# Interface swaps in a nanobody against a SnoaL-like polyketide cyclase

The target is a bacterial SnoaL-like polyketide cyclase.

Target sequence: MTTVRELIGKFETMINTADEALAAELIAEDAIFYAPTQPEPLKGSKGYLAIVYMMRSAFSDVQWHLEDCVAEQDKIAVCWTCTGTHDGNFMGHPATNKSFKVRCMNFYELRNGKFISDIGCPDILGILIQTGMIQP

Starting nanobody, numbered sequentially along the chain: QVQLVESGGGLVQSGDSLRLSCTASGRSIRAFIMGWYRQAPGKRRELVADIGFSDDTNYADSVKGRFTISRDNTKDTVYLQMNSLKPEDTAVYYCNARNGWLQDDYWGKGTQVTVSS

Here is the predicted structure of the unmutated complex.
Amino acid sequence: MTTVRELIGKFETMINTADEALAAELIAEDAIFYAPTQPEPLKGSKGYLAIVYMMRSAFSDVQWHLEDCVAEQDKIAVCWTCTGTHDGNFMGHPATNKSFKVRCMNFYELRNGKFISDIGCPDILGILIQTGMIQP
Amino acid sequence: QVQLVESGGGLVQSGDSLRLSCTASGRSIRAFIMGWYRQAPGKRRELVADIGFSDDTNYADSVKGRFTISRDNTKDTVYLQMNSLKPEDTAVYYCNARNGWLQDDYWGKGTQVTVSS
């Protein structure tokens, strides 16, 4: 059986490289995801990678680094550090060319060893403040 | 910044087929809902078809069964295959890339399609 750490390591590689083959391996075809403010569901590995490409559009060098994870049966909670440089439009803000380092928390569910859902809580406010897109 | 360039428009006869292409540069089209809109003289711009992040498609009722939208993410290109063209399809066709989360909404310059009877 694949260990939780091995599985999350592949997932980390997938999101950091936008690897389509690895996404298809890891993500169920019928998985459903939602990006903020998008009313249409994002389906399967293509849907999940769209979220990665949305981040890359605003932060071309975006990376996620595993900090810690815990797992129980078919559920995995992950703490990521997310870094990037604001070099594209984000939420109506033109590029500031400033960098950020924030925490992102994700709660994943698996079915038959494949990811079927992702409930995320990224620190969007931290990104906006650190890059100067907003002032507190 | 995303730039969109349409091609493939022209003058055709009723019943003919035509394929429009829209090539994007600047950012991957994977980050956008891609769409085709059209505007006939004296009319408002209307949605013809769009294709979502997971390749799910929507069509205006007037073109269902005749038009097909598709995309090739590796070429950053979206297509509109237009079959069984009618004079009422005459319009300038515009490519659109949008993402509500990013608050991005990009438009091409348009390509003319004229269908004679």
């Amino acid at each position: 059986m694949t260990t939780v750490r091995e599985l999350i390591g592949k997932f980390e590689t997938m999101i950091n490289t936008a690897d389509e083959a690895l996404a298809a391996e890891l993500i169920a075809e019928d998985a459903i995801f939602y990006a903020p403010t998008q009313p249409e569901p994002l389906k399967g590995s293509k849907g999940y990678l769209a979220i990665v490409y949305m981040m890359r559009s605003a932060f071309s060098d975006v990376q996620w680094h595993l900090e810690d994870c815990v797992a129980e049966q078919d559920k995995i909670a992950v703490c990521w550090t997310c870094t990037g440089t604001h070099d594209g439009n984000f939420m109506g803000h033109p590029a500031t060319n400033k960098s950020f380092k924030v925490r992102c928390m994700n709660f994943y569910e698996l079915r038959n060893g494949k990811f079927i859902s992702d409930i995320g809580c990224p620190d969007i406010l931290g990104i906006l403040i650190q890059t100067g897109m907003i002032q507190p | 910044q995303v730039q969109l360039v349409e091609s493939g428009g022209g003058l055709v006869q009723s019943g003919d087929s035509l394929r429009l292409s829209c090539t994007a540069s600047g950012r991957s089209i994977r980050a956008f809902i891609m769409g085709w809109y059209r505007q006939a003289p004296g009319k408002r711009r209307e949605l013809v078809a769009d294709i979502g992040f997971s390749d799910d498609t929507n069509y205006a009722d007037s073109v269902k069964g005749r038009f097909t939208i598709s995309r090739d993410n590796t070429k950053d290109t979206v297509y509109l295959q237009m079959n069984s063209l009618k004079p009422e399809d005459t319009a300038v066709y515009y490519c659109n890339a949008r993402n509500g989360w990013l608050q991005d909404d990009y438009w091409g310059k348009g390509t003319q399609v004229t269908v004679s009877s």

All structures and outcomes described here come from computation, and none has been measured experimentally.

## Alanine 31 to glycine, serine 54 to histidine

With alanine 31 changed to glycine and serine 54 to histidine, the modelled complex seems far more loosely bound than with the starting design, the initial reference. Binder Ala31 originally rests against target Tyr53, while Ser54 hydrogen-bonds to the backbone of target Lys43. The candidate has no reliable placement, so its contacts cannot explain the loss.

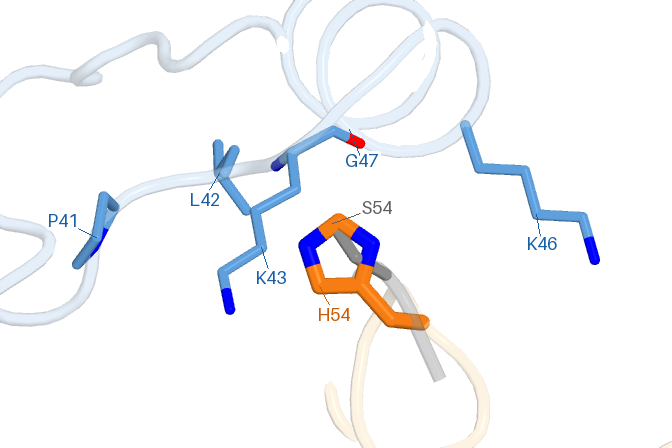
Serine 54 to histidine near target Lys43 and Lys46, with the old side chain gray, the new one orange and target residues blue. Each close-up shows one of several predicted models, with close polar atoms joined by dashes; a bond that most other predictions lack is treated as absent in the text.

## Asparagine 99 to aspartate, tryptophan 101 to phenylalanine

Swapping asparagine 99 to aspartate and tryptophan 101 to phenylalanine appears to impair predicted binding severely. Both original residues touch target Met54, and the tryptophan also reaches target Pro36, Met55, Phe90 and Met91. A new charge and a smaller ring may suit this nonpolar patch poorly, although the candidate's orientation is uncertain.

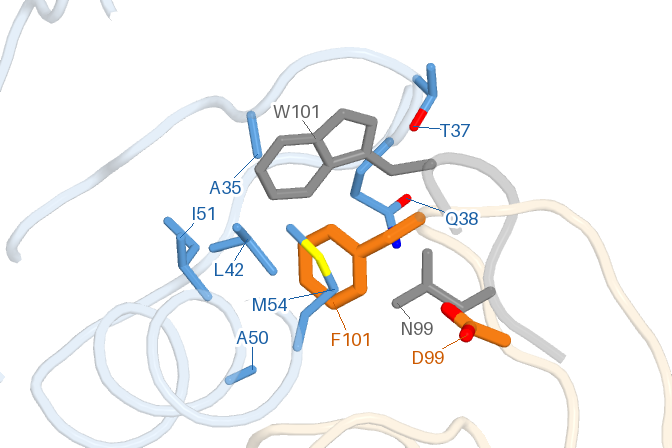
Asparagine 99 to aspartate and tryptophan 101 to phenylalanine, near target Gln38 and Met54.

## Aspartate 55 to glutamate, leucine 102 to lysine

With aspartate 55 changed to glutamate and leucine 102 to lysine, binding is expected to be greatly reduced. In the reference, binder Asp55 forms a salt bridge with target Lys46, and Leu102 lies against target Met54 and Phe90. No dependable arrangement emerges, but placing a charged lysine there is plausibly costly.

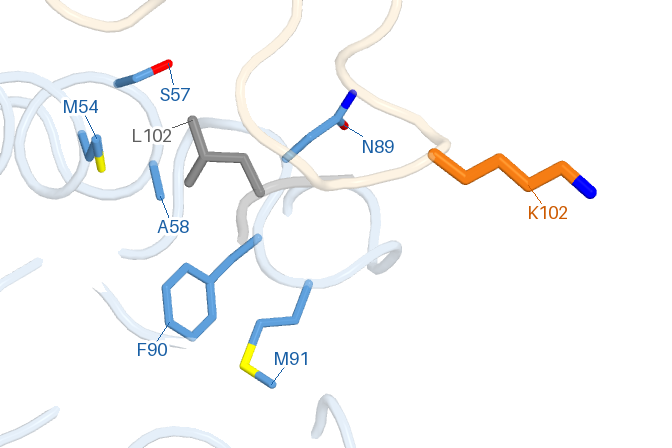
Leucine 102 to lysine, overlaid on the reference pose near target Met54 and Phe90.

## Phenylalanine 53 to asparagine, leucine 102 to asparagine

With phenylalanine 53 and leucine 102 both changed to asparagine, the target is predicted to be engaged better than by the reference. Binder Asn53 retains contact with target Leu42 and Ala50 but gives up Gln38 and Met54. Binder Asn102 keeps the backbone pairing with target Met91 and Gly92, and adds hydrogen bonds to target Asn89 and the Met54 backbone.

These polar contacts may outweigh the lost packing, though neither swap is tested alone. This candidate becomes the reference.

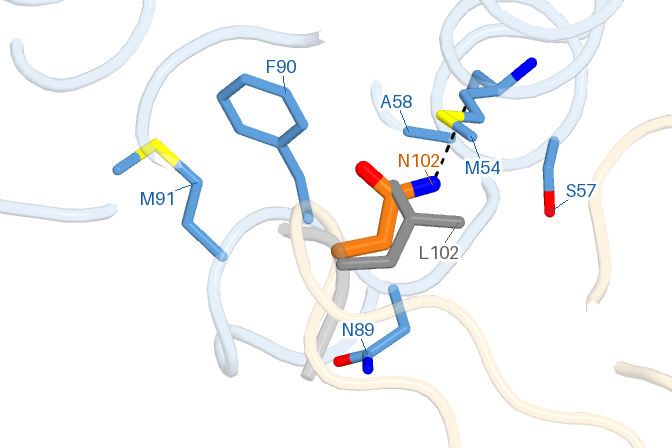
Leucine 102 to asparagine, near target Met54, Asn89 and Met91.

## Asparagine 99 to glycine, asparagine 102 to valine

With asparagine 99 changed to glycine and asparagine 102 to valine, the computed complex seems much more loosely bound. Glycine removes a side chain that touches target Met54, and valine cannot reproduce the amide's hydrogen bond to that residue's backbone. Either could matter, as the new geometry is unresolved.

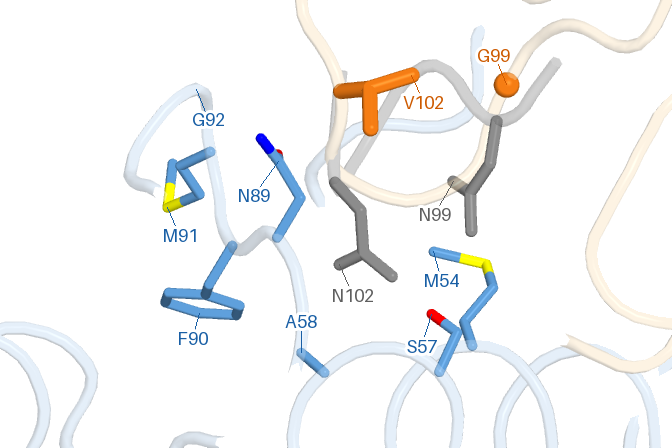
Asparagine 99 to glycine and asparagine 102 to valine, near target Met54 and Phe90.

## Glycine 100 to lysine, asparagine 102 to lysine

Swapping glycine 100 and asparagine 102 to lysine appears to impair modelled binding greatly. Binder Gly100 only grazes target Gln38, whereas binder Asn102 is closely hydrogen-bonded into the interface. Long, positive side chains may disrupt this loop, CDR3, but the candidate cannot be placed with confidence.

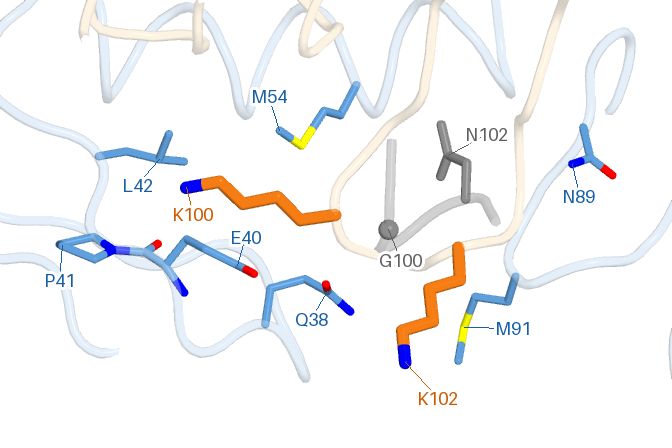
Glycine 100 and asparagine 102 to lysine, overlaid on the reference pose near target Gln38 and Met54.

## Arginine 27 to glycine, arginine 30 to threonine

With arginine 27 changed to glycine and arginine 30 to threonine, predicted binding is sharply reduced. Binder Gly27 loses the salt bridge to target Asp87 and the hydrogen bonds to the target backbone at Ser57 and Asp87. Binder Thr30 still touches target Tyr53 but forfeits the salt bridge to Glu20. Losing these charge pairs probably outweighs the contacts gained in CDR3.

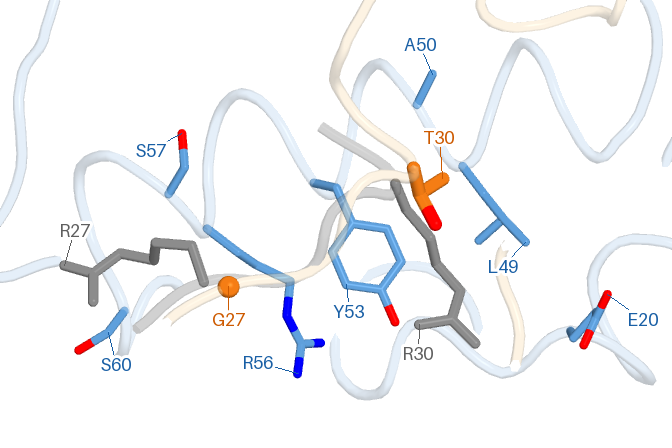
Arginine 27 to glycine and arginine 30 to threonine, near target Glu20, Tyr53 and Ser57.

## Arginine 30 to glutamate, tryptophan 101 to phenylalanine

With arginine 30 changed to glutamate and tryptophan 101 to phenylalanine, the target is predicted to be engaged worse than by the reference. Binder Glu30 hydrogen-bonds to target Tyr53 but brings a negative charge near target Glu20, likely turning attraction into repulsion. Binder Arg27 also loses its salt bridge. Binder Phe101 keeps the tryptophan's partners and adds target Met91, suggesting that another aromatic ring can occupy this patch.

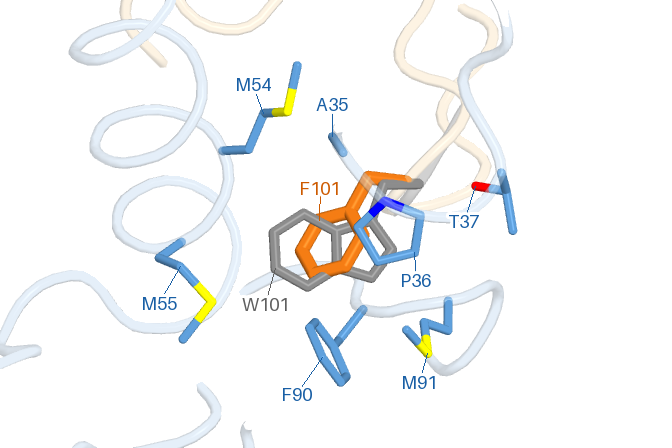
Tryptophan 101 to phenylalanine, near target Pro36, Met54 and Phe90.

## Arginine 27 to serine, tryptophan 101 to lysine

With arginine 27 changed to serine and tryptophan 101 to lysine, the modelled complex seems far more loosely bound. Serine cannot form a salt bridge with target Asp87, and lysine replaces the ring beside target Met54 and Phe90 with a charged chain. Both are plausible causes, with no trustworthy structure to distinguish them.

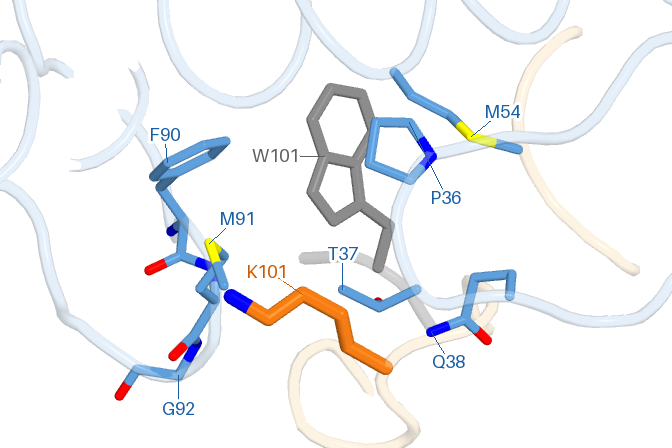
Tryptophan 101 to lysine, overlaid on the reference pose near target Pro36 and Phe90.

## Arginine 27 to asparagine, serine 54 to arginine

Swapping arginine 27 to asparagine and serine 54 to arginine appears to weaken predicted binding drastically. The charge facing target Asp87 is removed, and a bulky cation replaces the serine bonded to the backbone of target Lys43. Repulsion from nearby target lysines is possible, although the binder's position is unclear.

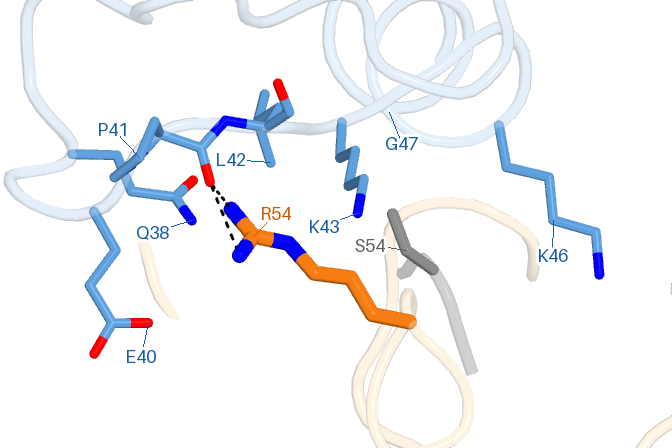
Serine 54 to arginine, near target Lys43 and Lys46.

## Asparagine 53 to methionine, aspartate 104 to histidine

With asparagine 53 changed to methionine and aspartate 104 to histidine, binding is expected to be enhanced. Binder Met53 keeps target Leu42 and Ala50 and regains Met54, a nonpolar surface that plausibly suits its flexible chain. Binder His104 leans on target Asn89 where aspartate made a hydrogen bond.

Binder Arg27, Gly100 and Trp101 gain hydrogen bonds to target Arg56, Thr37 and Met91, respectively, while binder Asn102 loses some contacts, including its bond to target Met54. The benefit may therefore be distributed. Both swaps enter the reference.

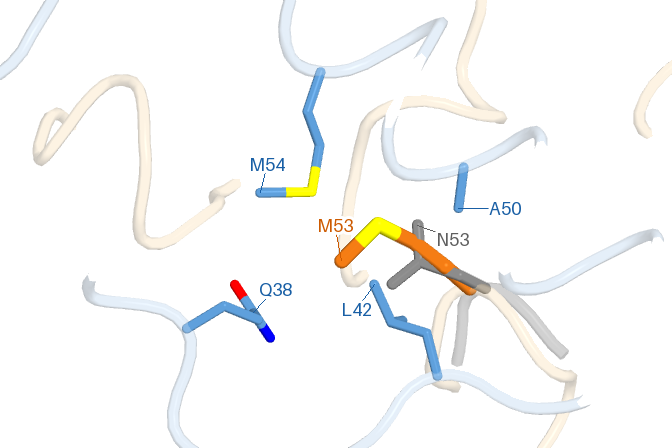
Asparagine 53 to methionine, near target Leu42, Ala50 and Met54.

## Asparagine 99 to serine, asparagine 102 to serine

With asparagines 99 and 102 changed to serine, the target is predicted to be engaged far worse than by the reference. Binder Ser99 leaves target Met54 and merely brushes Gln38 and Asn89. Binder Ser102 bonds to the backbone of target Thr37 instead of to Ser57, Asn89, Met91 and Gly92. The shorter side chains apparently let the loop shift out of register.

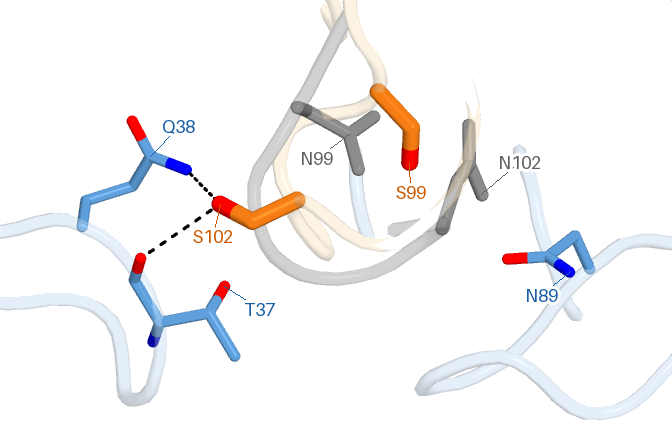
Asparagines 99 and 102 to serine near target Thr37, Gln38 and Asn89, with the reference binder overlaid on the new pose.

## Arginine 27 to tyrosine, tryptophan 101 to lysine

With arginine 27 changed to tyrosine and tryptophan 101 to lysine, the computed complex seems much more loosely bound. Tyrosine offers no charge for target Asp87, and lysine probably cannot replace a ring whose contacts now extend to target Ile124. No clear binding mode is available to confirm this.

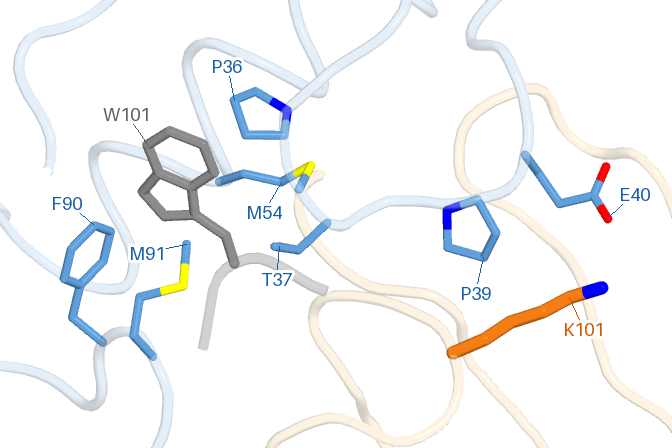
Tryptophan 101 to lysine, overlaid on the reference pose near target Met54, Phe90 and Met91.

## Serine 54 to valine, glutamine 103 to leucine

Swapping serine 54 to valine and glutamine 103 to leucine appears to improve predicted binding. Binder Val54 trades the hydrogen bond to target Lys43 for packing against target Leu42 and Lys46. Binder Leu103 touches target Met91 as glutamine did, while binder Trp101 stops packing there. Greater nonpolar burial at either position may explain the gain, and both swaps are carried forward.

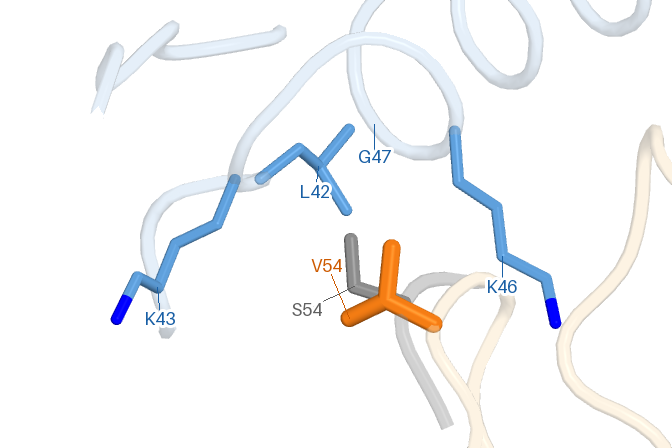
Serine 54 to valine, near target Leu42 and Lys46.

## Leucine 103 to tryptophan, tyrosine 106 to leucine

With leucine 103 changed to tryptophan and tyrosine 106 to leucine, modelled binding is greatly reduced. Binder Trp103 covers target Gly92 as well as Met91, but binder Leu106 loses the tyrosine's hydrogen bond to target Asn89. Binder Asn99 and Asn102 also lose their bonds to target Ser57, and the added packing apparently does not compensate.

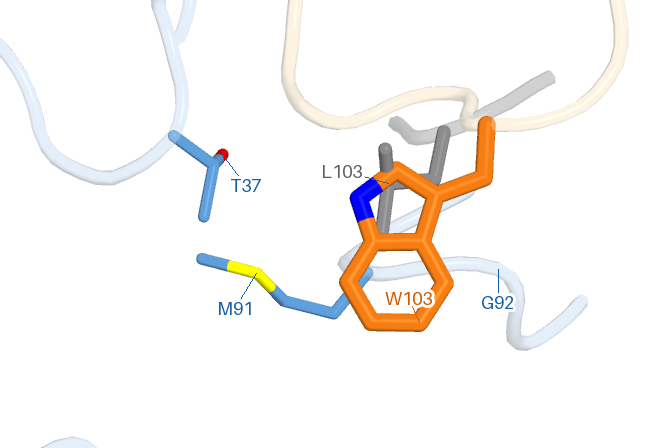
Leucine 103 to tryptophan, near target Met91 and Gly92.

## The resulting design and what the predictions favor

The best design carries phenylalanine 53 to methionine, serine 54 to valine, leucine 102 to asparagine, glutamine 103 to leucine and aspartate 104 to histidine. It is predicted to bind far better than the starting nanobody.

Final sequence: QVQLVESGGGLVQSGDSLRLSCTASGRSIRAFIMGWYRQAPGKRRELVADIGMVDDTNYADSVKGRFTISRDNTKDTVYLQMNSLKPEDTAVYYCNARNGWNLHDYWGKGTQVTVSS

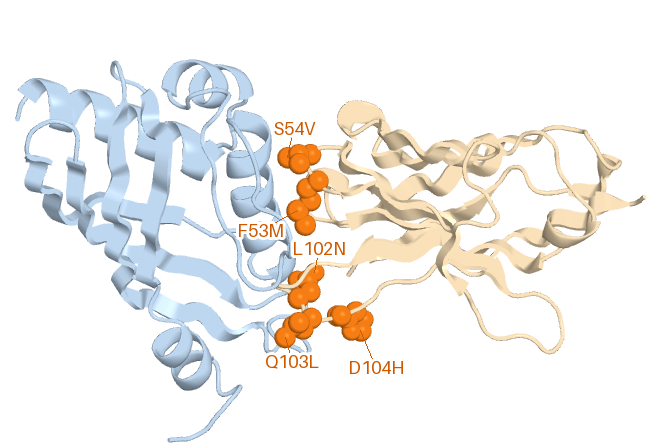
The final complex, with the target pale blue, the binder pale orange and side chains that differ from the start as orange spheres.

The predictions favor a nonpolar center: binder Trp101 against target Pro36, Met54, Met55, Phe90 and Ile124, supported by moderately sized hydrophobic side chains at binder positions 53, 54 and 103. Around it, they favor salt bridges from binder Arg27, Arg30 and Asp55 to target Asp87, Glu20 and Lys46, respectively. Polar binder residues Asn99, Asn102, His104 and Tyr106 meet the target around Ser57 and Asn89, while the CDR3 backbone pairs with target Met91 and Gly92.

Because every swap is tested with a partner, individual preferences remain inferences. The predictions argue against replacing either arginine, facing target Glu20 with a negative charge, putting lysine at binder positions 100 to 102, placing bulky polar residues at 54, or shortening the asparagines at 99 and 102.